# A nanobody against a TetR-type HTH protein

Target, an HTH tetR-type domain-containing protein from Actinomycetes: MARPRAFDEETAVDQATEVFWRKGYHATSTRDLGEALELNPSSLYRTFGDKHRLFLRALDHYRATESTDGCQRFRNAPPTIDALVEAVTAVALGGDAQAADPAGCFVINTAAELGSTDPEVSRRTETAFDLTRTGLVDLLTRLRDSGELPSEADPAALTDLLFTLILGWRLRARAGHDPKDIRRSIEHATRHLA

Starting nanobody (VHH): EVQLVESGGGLVQPGGSLRLSCAASGGLSRLAAVGWFRQAPGKEREFVAAIRLLFGSTAYADSVKGRFTISADNSKNTAYLQMNSLKPEDTAVYYCAKRLLRRPLDWGQGTLVTVSS

The site was largely helical and acidic. It included target Asp14, Glu18 and Arg22 on one helix, His61, Tyr62 and Glu66 on another, and the stretch from Asp96 to Asp101. Numbering is sequential along each chain, rather than by an antibody scheme. All structures and outcomes were computed, not measured.

## CDR3 and CDR2 contacts

Round 1 tried R99H/L101R in CDR3. Binder Arg99 had hydrogen-bonded to the backbone of target Gln98, while binder Leu101 lay against target His61, Tyr62 and Glu66 and made a backbone hydrogen bond to Asp14. The variant was predicted to bind far more loosely than the starting design. No reliable pose emerged, and neither replacement could be blamed alone.

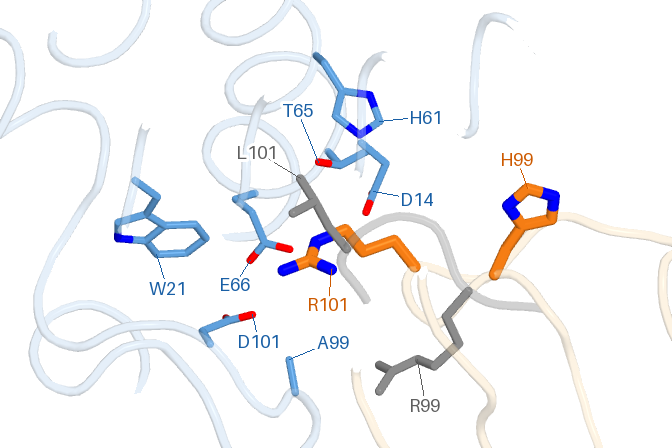
R99H/L101R laid onto the earlier pose near target Asp14, His61 and Glu66, with old side chains gray, new ones orange and target residues blue. Here and below, any dashes link polar atoms that lie close in one sampled model; a bond that most other predictions lack is treated as absent in the text.

Round 2 changed the same two residues, with R99G/L101F. Edited this way, the binder was expected to hold far less strongly. Its placement was again uncertain. The phenyl ring may have fitted poorly, or glycine may have loosened the loop.

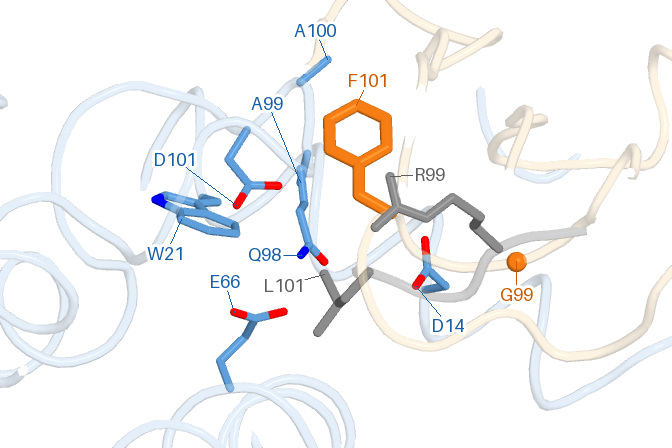
R99G/L101F laid onto the earlier pose near target Asp14, Trp21 and Glu66.

Round 3 made F55N/S57N in CDR2, where Phe55 had rested on target Glu18 and Arg22, and Ser57 had hydrogen-bonded to that arginine and touched target Ala100. The predicted effect was a large loss of affinity. There was no dependable pose, though losing the broad aromatic surface was one plausible cause.

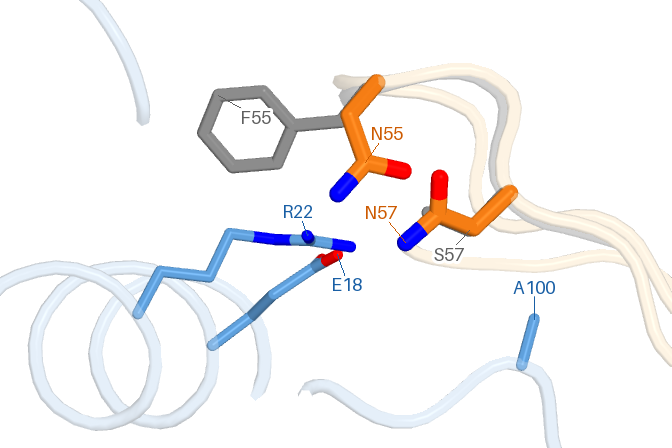
F55N/S57N laid onto the earlier pose near target Glu18, Arg22 and Ala100.

## The CDR1 edge and the CDR3 tip

Round 4 combined R30Q/R99M. Binder Arg30 had only grazed target Thr11, and Arg99 had bonded to the target's Gln98 backbone. The pair was expected to improve binding and became the working design. Gln30 brushed target Phe7, Thr11 and Glu38, Met99 brushed target Asp14, and binder Phe55 gained contact with target Val19. These light contacts did not explain the gain, but the Arg99 hydrogen bond was evidently dispensable.

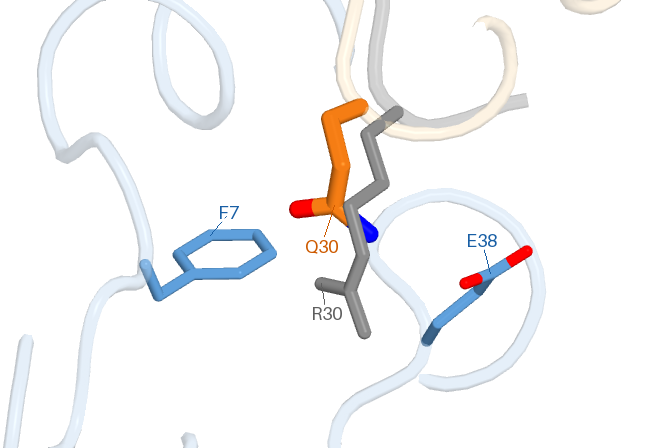
R30Q beside target Phe7 and Glu38.

Round 5 shortened the lightly touching Gln30 with Q30S. Afterwards, the binder was predicted to bind about as strongly as before, and Gln30 stayed. Serine grazed only target Thr11, suggesting that this side chain contributed little.

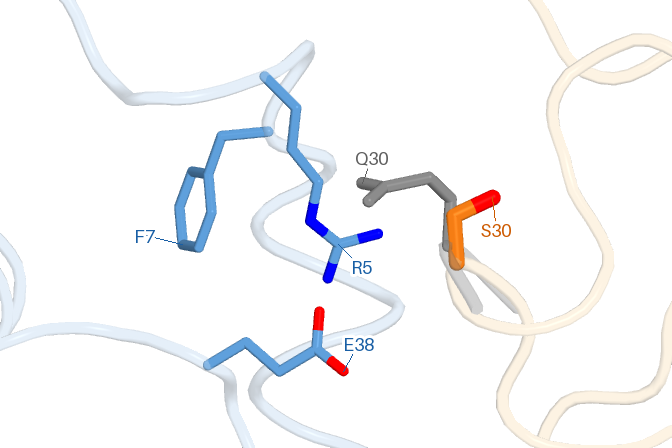
Q30S near target Arg5, Phe7 and Glu38.

Round 6 tried R102S. The arginine had formed salt bridges with target Glu66 and Asp101 and leaned on target Ala99. The variant stood out as probably far tighter and became the working design. Ser102 hydrogen-bonded to target Glu66 through both side chain and backbone. Binder Gln30 gained a backbone hydrogen bond to target Thr11, and binder Leu100 and Leu101 reached target His61 and Thr17, respectively, although framework Phe47 lost target Gln98. The small residue probably let CDR3 seat more closely, outweighing the lost salt bridges.

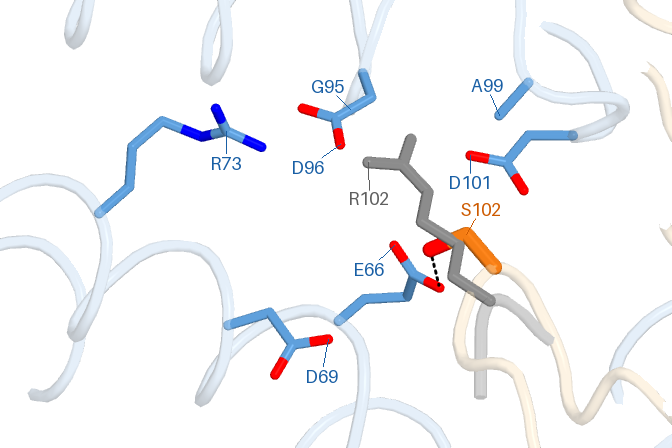
R102S near target Glu66, Ala99 and Asp101.

## Nonpolar contacts and their neighbours

Round 7 made L54S, replacing a CDR2 leucine that had sat against target Ala36. With this change, the binder was expected to hold much less strongly. It could not be placed reliably, perhaps because a small polar group could not supply the nonpolar contact.

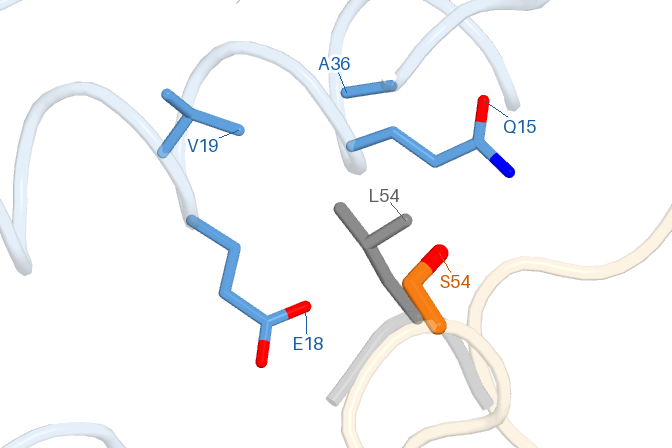
L54S laid onto the earlier pose near target Val19 and Ala36.

Round 8 enlarged Ala32, which had lain against target Asp14, with A32M. The computed effect was a steep drop in affinity. No trustworthy pose was found, and methionine probably lacked room so close to the helix.

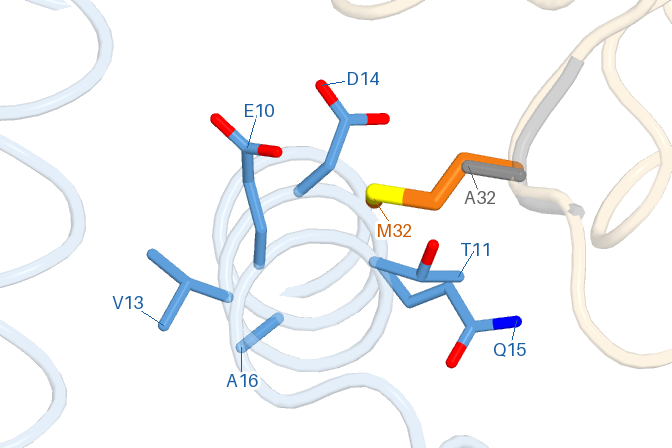
A32M laid onto the earlier pose near target Thr11, Asp14 and Gln15.

Round 9 tried L101I. The leucine had by then been nestled among target Asp14, Thr17, His61, Tyr62 and Glu66. The replacement was expected to weaken binding. Isoleucine kept the backbone hydrogen bond but no longer packed against target Asp14 or Thr17, suggesting that the position of the branch mattered even at equal size.

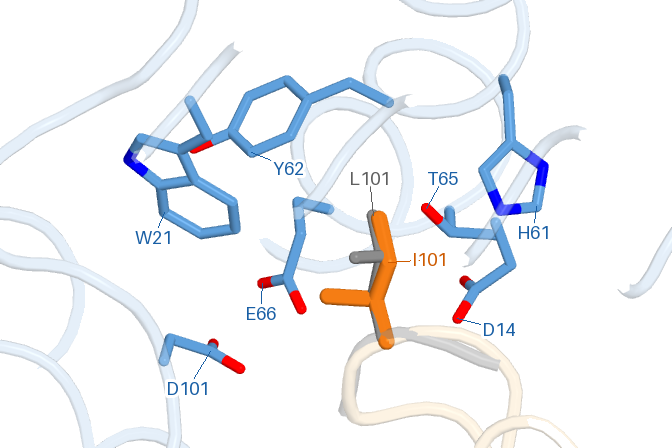
L101I among target Asp14, His61, Tyr62 and Glu66.

Round 10 made T58Q at a CDR2 residue that had only skimmed target Ala100. Modelled binding remained about as strong as before, and Thr58 stayed. Glutamine skimmed target Ala99 as well, and binder Asp62 gained a backbone hydrogen bond to target Asp96, to no apparent benefit.

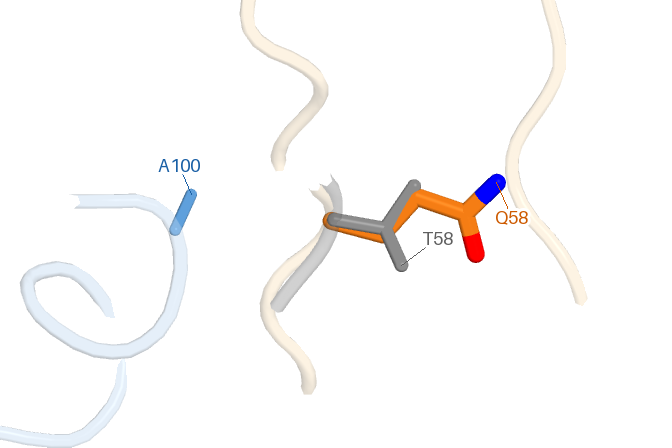
T58Q beside target Ala100.

Round 11 tried F55H, where the phenyl ring had covered target Glu18, Val19 and Arg22. The variant was flagged as probably far looser than the working design. It had no dependable pose. In line with round 3, this patch seemed to need a large nonpolar face, which the smaller, polar imidazole lacked.

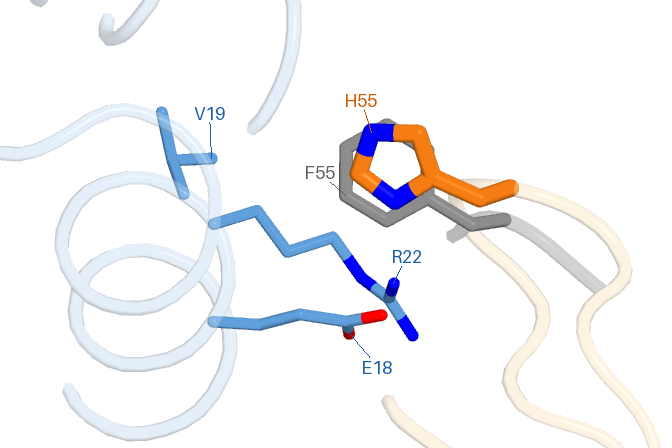
F55H beside target Glu18, Val19 and Arg22.

Round 12 returned to the leucine between the target's Asp14 and His61 helices, with L101H. So edited, the binder was expected to bind far less strongly. Its position was uncertain, and a flat, polar ring probably suited the space poorly.

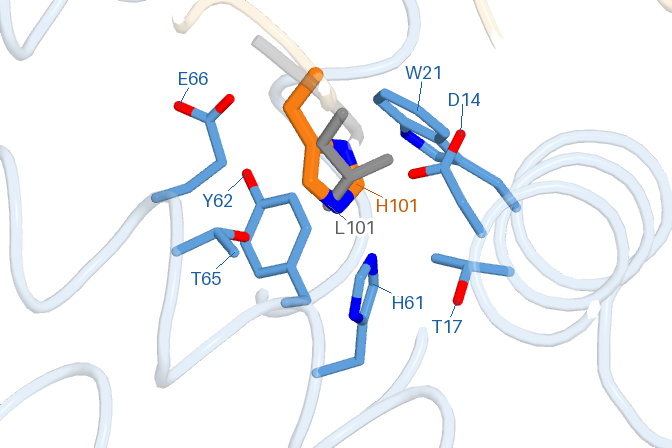
L101H among target Asp14, Thr17, His61 and Tyr62.

Round 13 made A59G, removing a methyl group that had pressed on target Ala99 and Ala100. It was predicted to enhance affinity and joined the working design. Glycine touched those alanines only lightly, while binder Ser102 gained contact with target Gln98. The extra room may have let this target segment settle against CDR3.

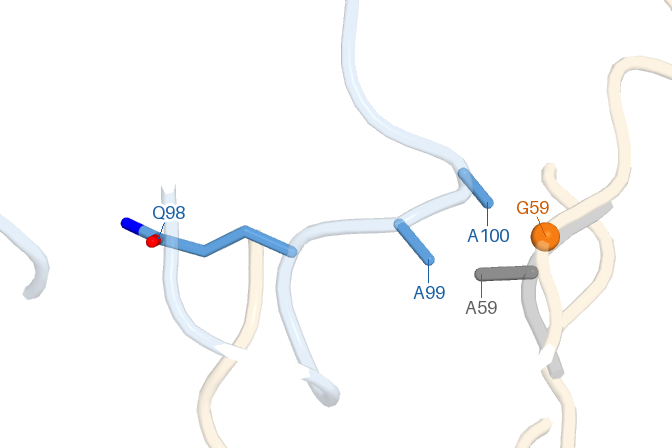
A59G beside target Gln98, Ala99 and Ala100.

## Polar contacts and the rim

Round 14 paired L101R/S102K. Leu101 had filled its space between the helices, and Ser102 had bonded to target Glu66 and touched Ala97 and Gln98. The pair was expected to weaken binding. The pose shifted, with binder Arg101 forming salt bridges to target Glu66 and Asp101, and binder Lys102 to target Asp69 and Asp96. The backbone hydrogen bonds to target Asp14 and Glu66 were lost, and binder Arg103 left target Ala64 and Thr65. Charge pairing apparently could not make up for the disturbed fit.

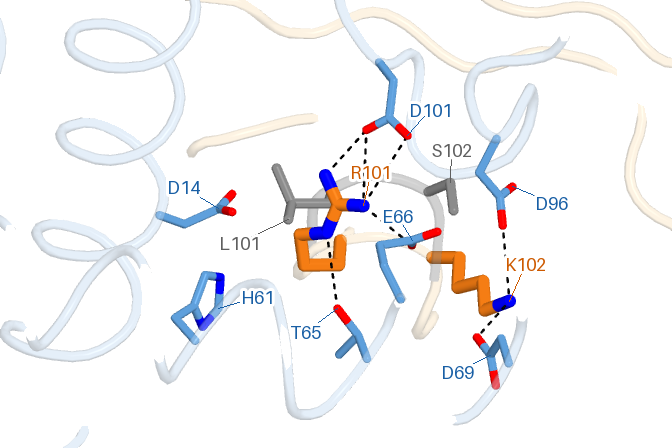
L101R/S102K near target Glu66, Asp69, Asp96 and Asp101.

Round 15 tried S57R/G59A. Ser57 had hydrogen-bonded to target Arg22 and the Ala100 backbone, and Gly59 had grazed target Ala99 and Ala100. Following these replacements, the binder was predicted to bind more weakly. Arg57 kept the Ala100 bond but lost the one to Arg22, and binder Ser102 lost target Ala97. Restoring Ala59 undid round 13, so the arginine's own cost was unclear.

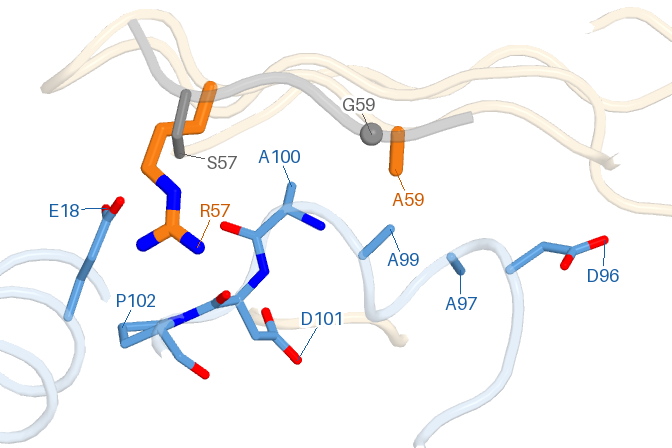
S57R/G59A near target Glu18, Ala97, Ala99 and Ala100.

Round 16 made S29D at a CDR1 position with no steady target contact. The variant was probably indistinguishable in affinity from the working design, which kept Ser29. Aspartate sat near the like-charged target Glu38, but exposure to solvent may have softened any repulsion.

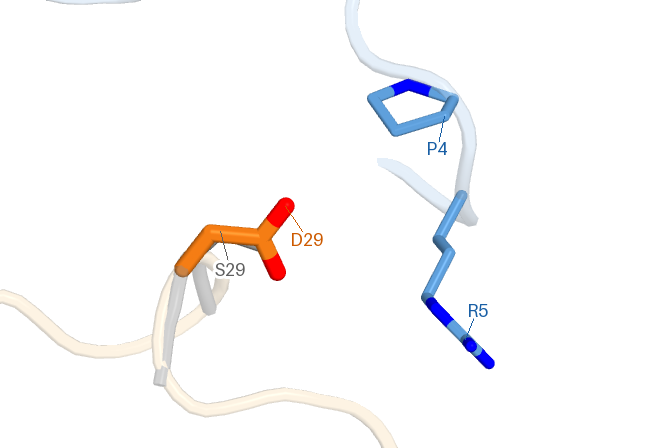
S29D near target Pro4 and Arg5.

Round 17 combined R52D/S102T. Binder Arg52 had formed salt bridges with target Asp14, Glu18 and Asp101, and Ser102 had bonded to target Glu66. With both replacements, the binder was expected to hold far less strongly. No reliable pose remained. A carboxylate among three acids was the likelier cause, although threonine was not tested alone.

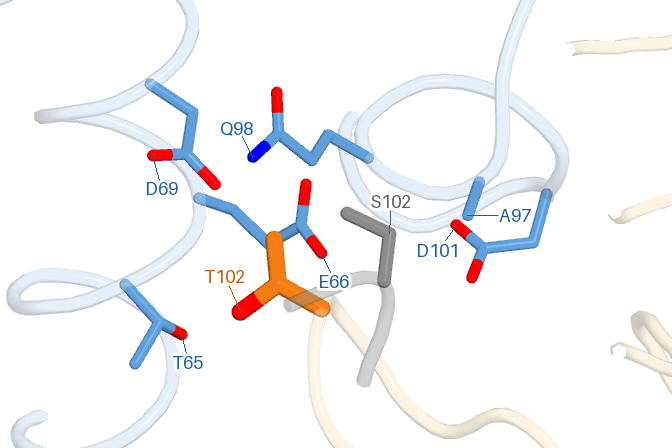
S102T near target Glu66, Ala97 and Gln98.

Round 18 tried L54A at the leucine resting on target Ala36. The predicted effect was reduced affinity. Alanine hardly reached its partner. Together with the larger loss for serine, this suggested that both length and nonpolar character mattered.

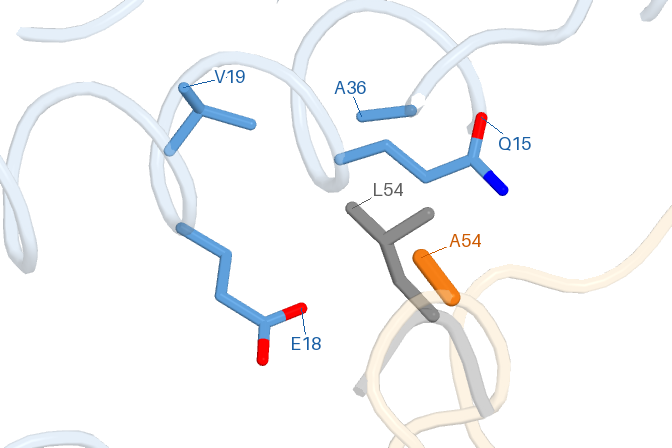
L54A near target Val19 and Ala36.

## The whole interface

The best design came from round 13 and carried R30Q/A59G/R99M/R102S. It was predicted to bind far more strongly than the start, with a confidently modelled interface.

Final nanobody: EVQLVESGGGLVQPGGSLRLSCAASGGLSQLAAVGWFRQAPGKEREFVAAIRLLFGSTGYADSVKGRFTISADNSKNTAYLQMNSLKPEDTAVYYCAKMLLSRPLDWGQGTLVTVSS

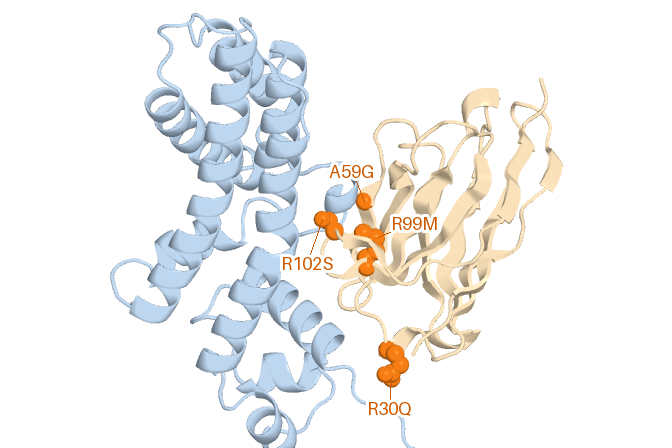
The final complex, with the target pale blue, the binder pale orange and side chains differing from the start as orange spheres.

The predictions favored close fit over added salt bridges. In CDR3, they favored leucine at 101, between the target's Asp14 and His61 helices, and a small serine at 102, bonding to target Glu66. In CDR2, they supported keeping Arg52 against the target's acidic cluster, nonpolar Leu54 on target Ala36, aromatic Phe55 over target Glu18, Val19 and Arg22, and probably Ser57 beside that arginine.

Small residues were preferred at binder positions 32 and 59, while 29, 30 and 58 tolerated the changes tried. The changes to avoid were bulk at 32, smaller or polar side chains at 54 and 55, departures from leucine at 101, long basic residues at 102 and, probably, negative charge at 52.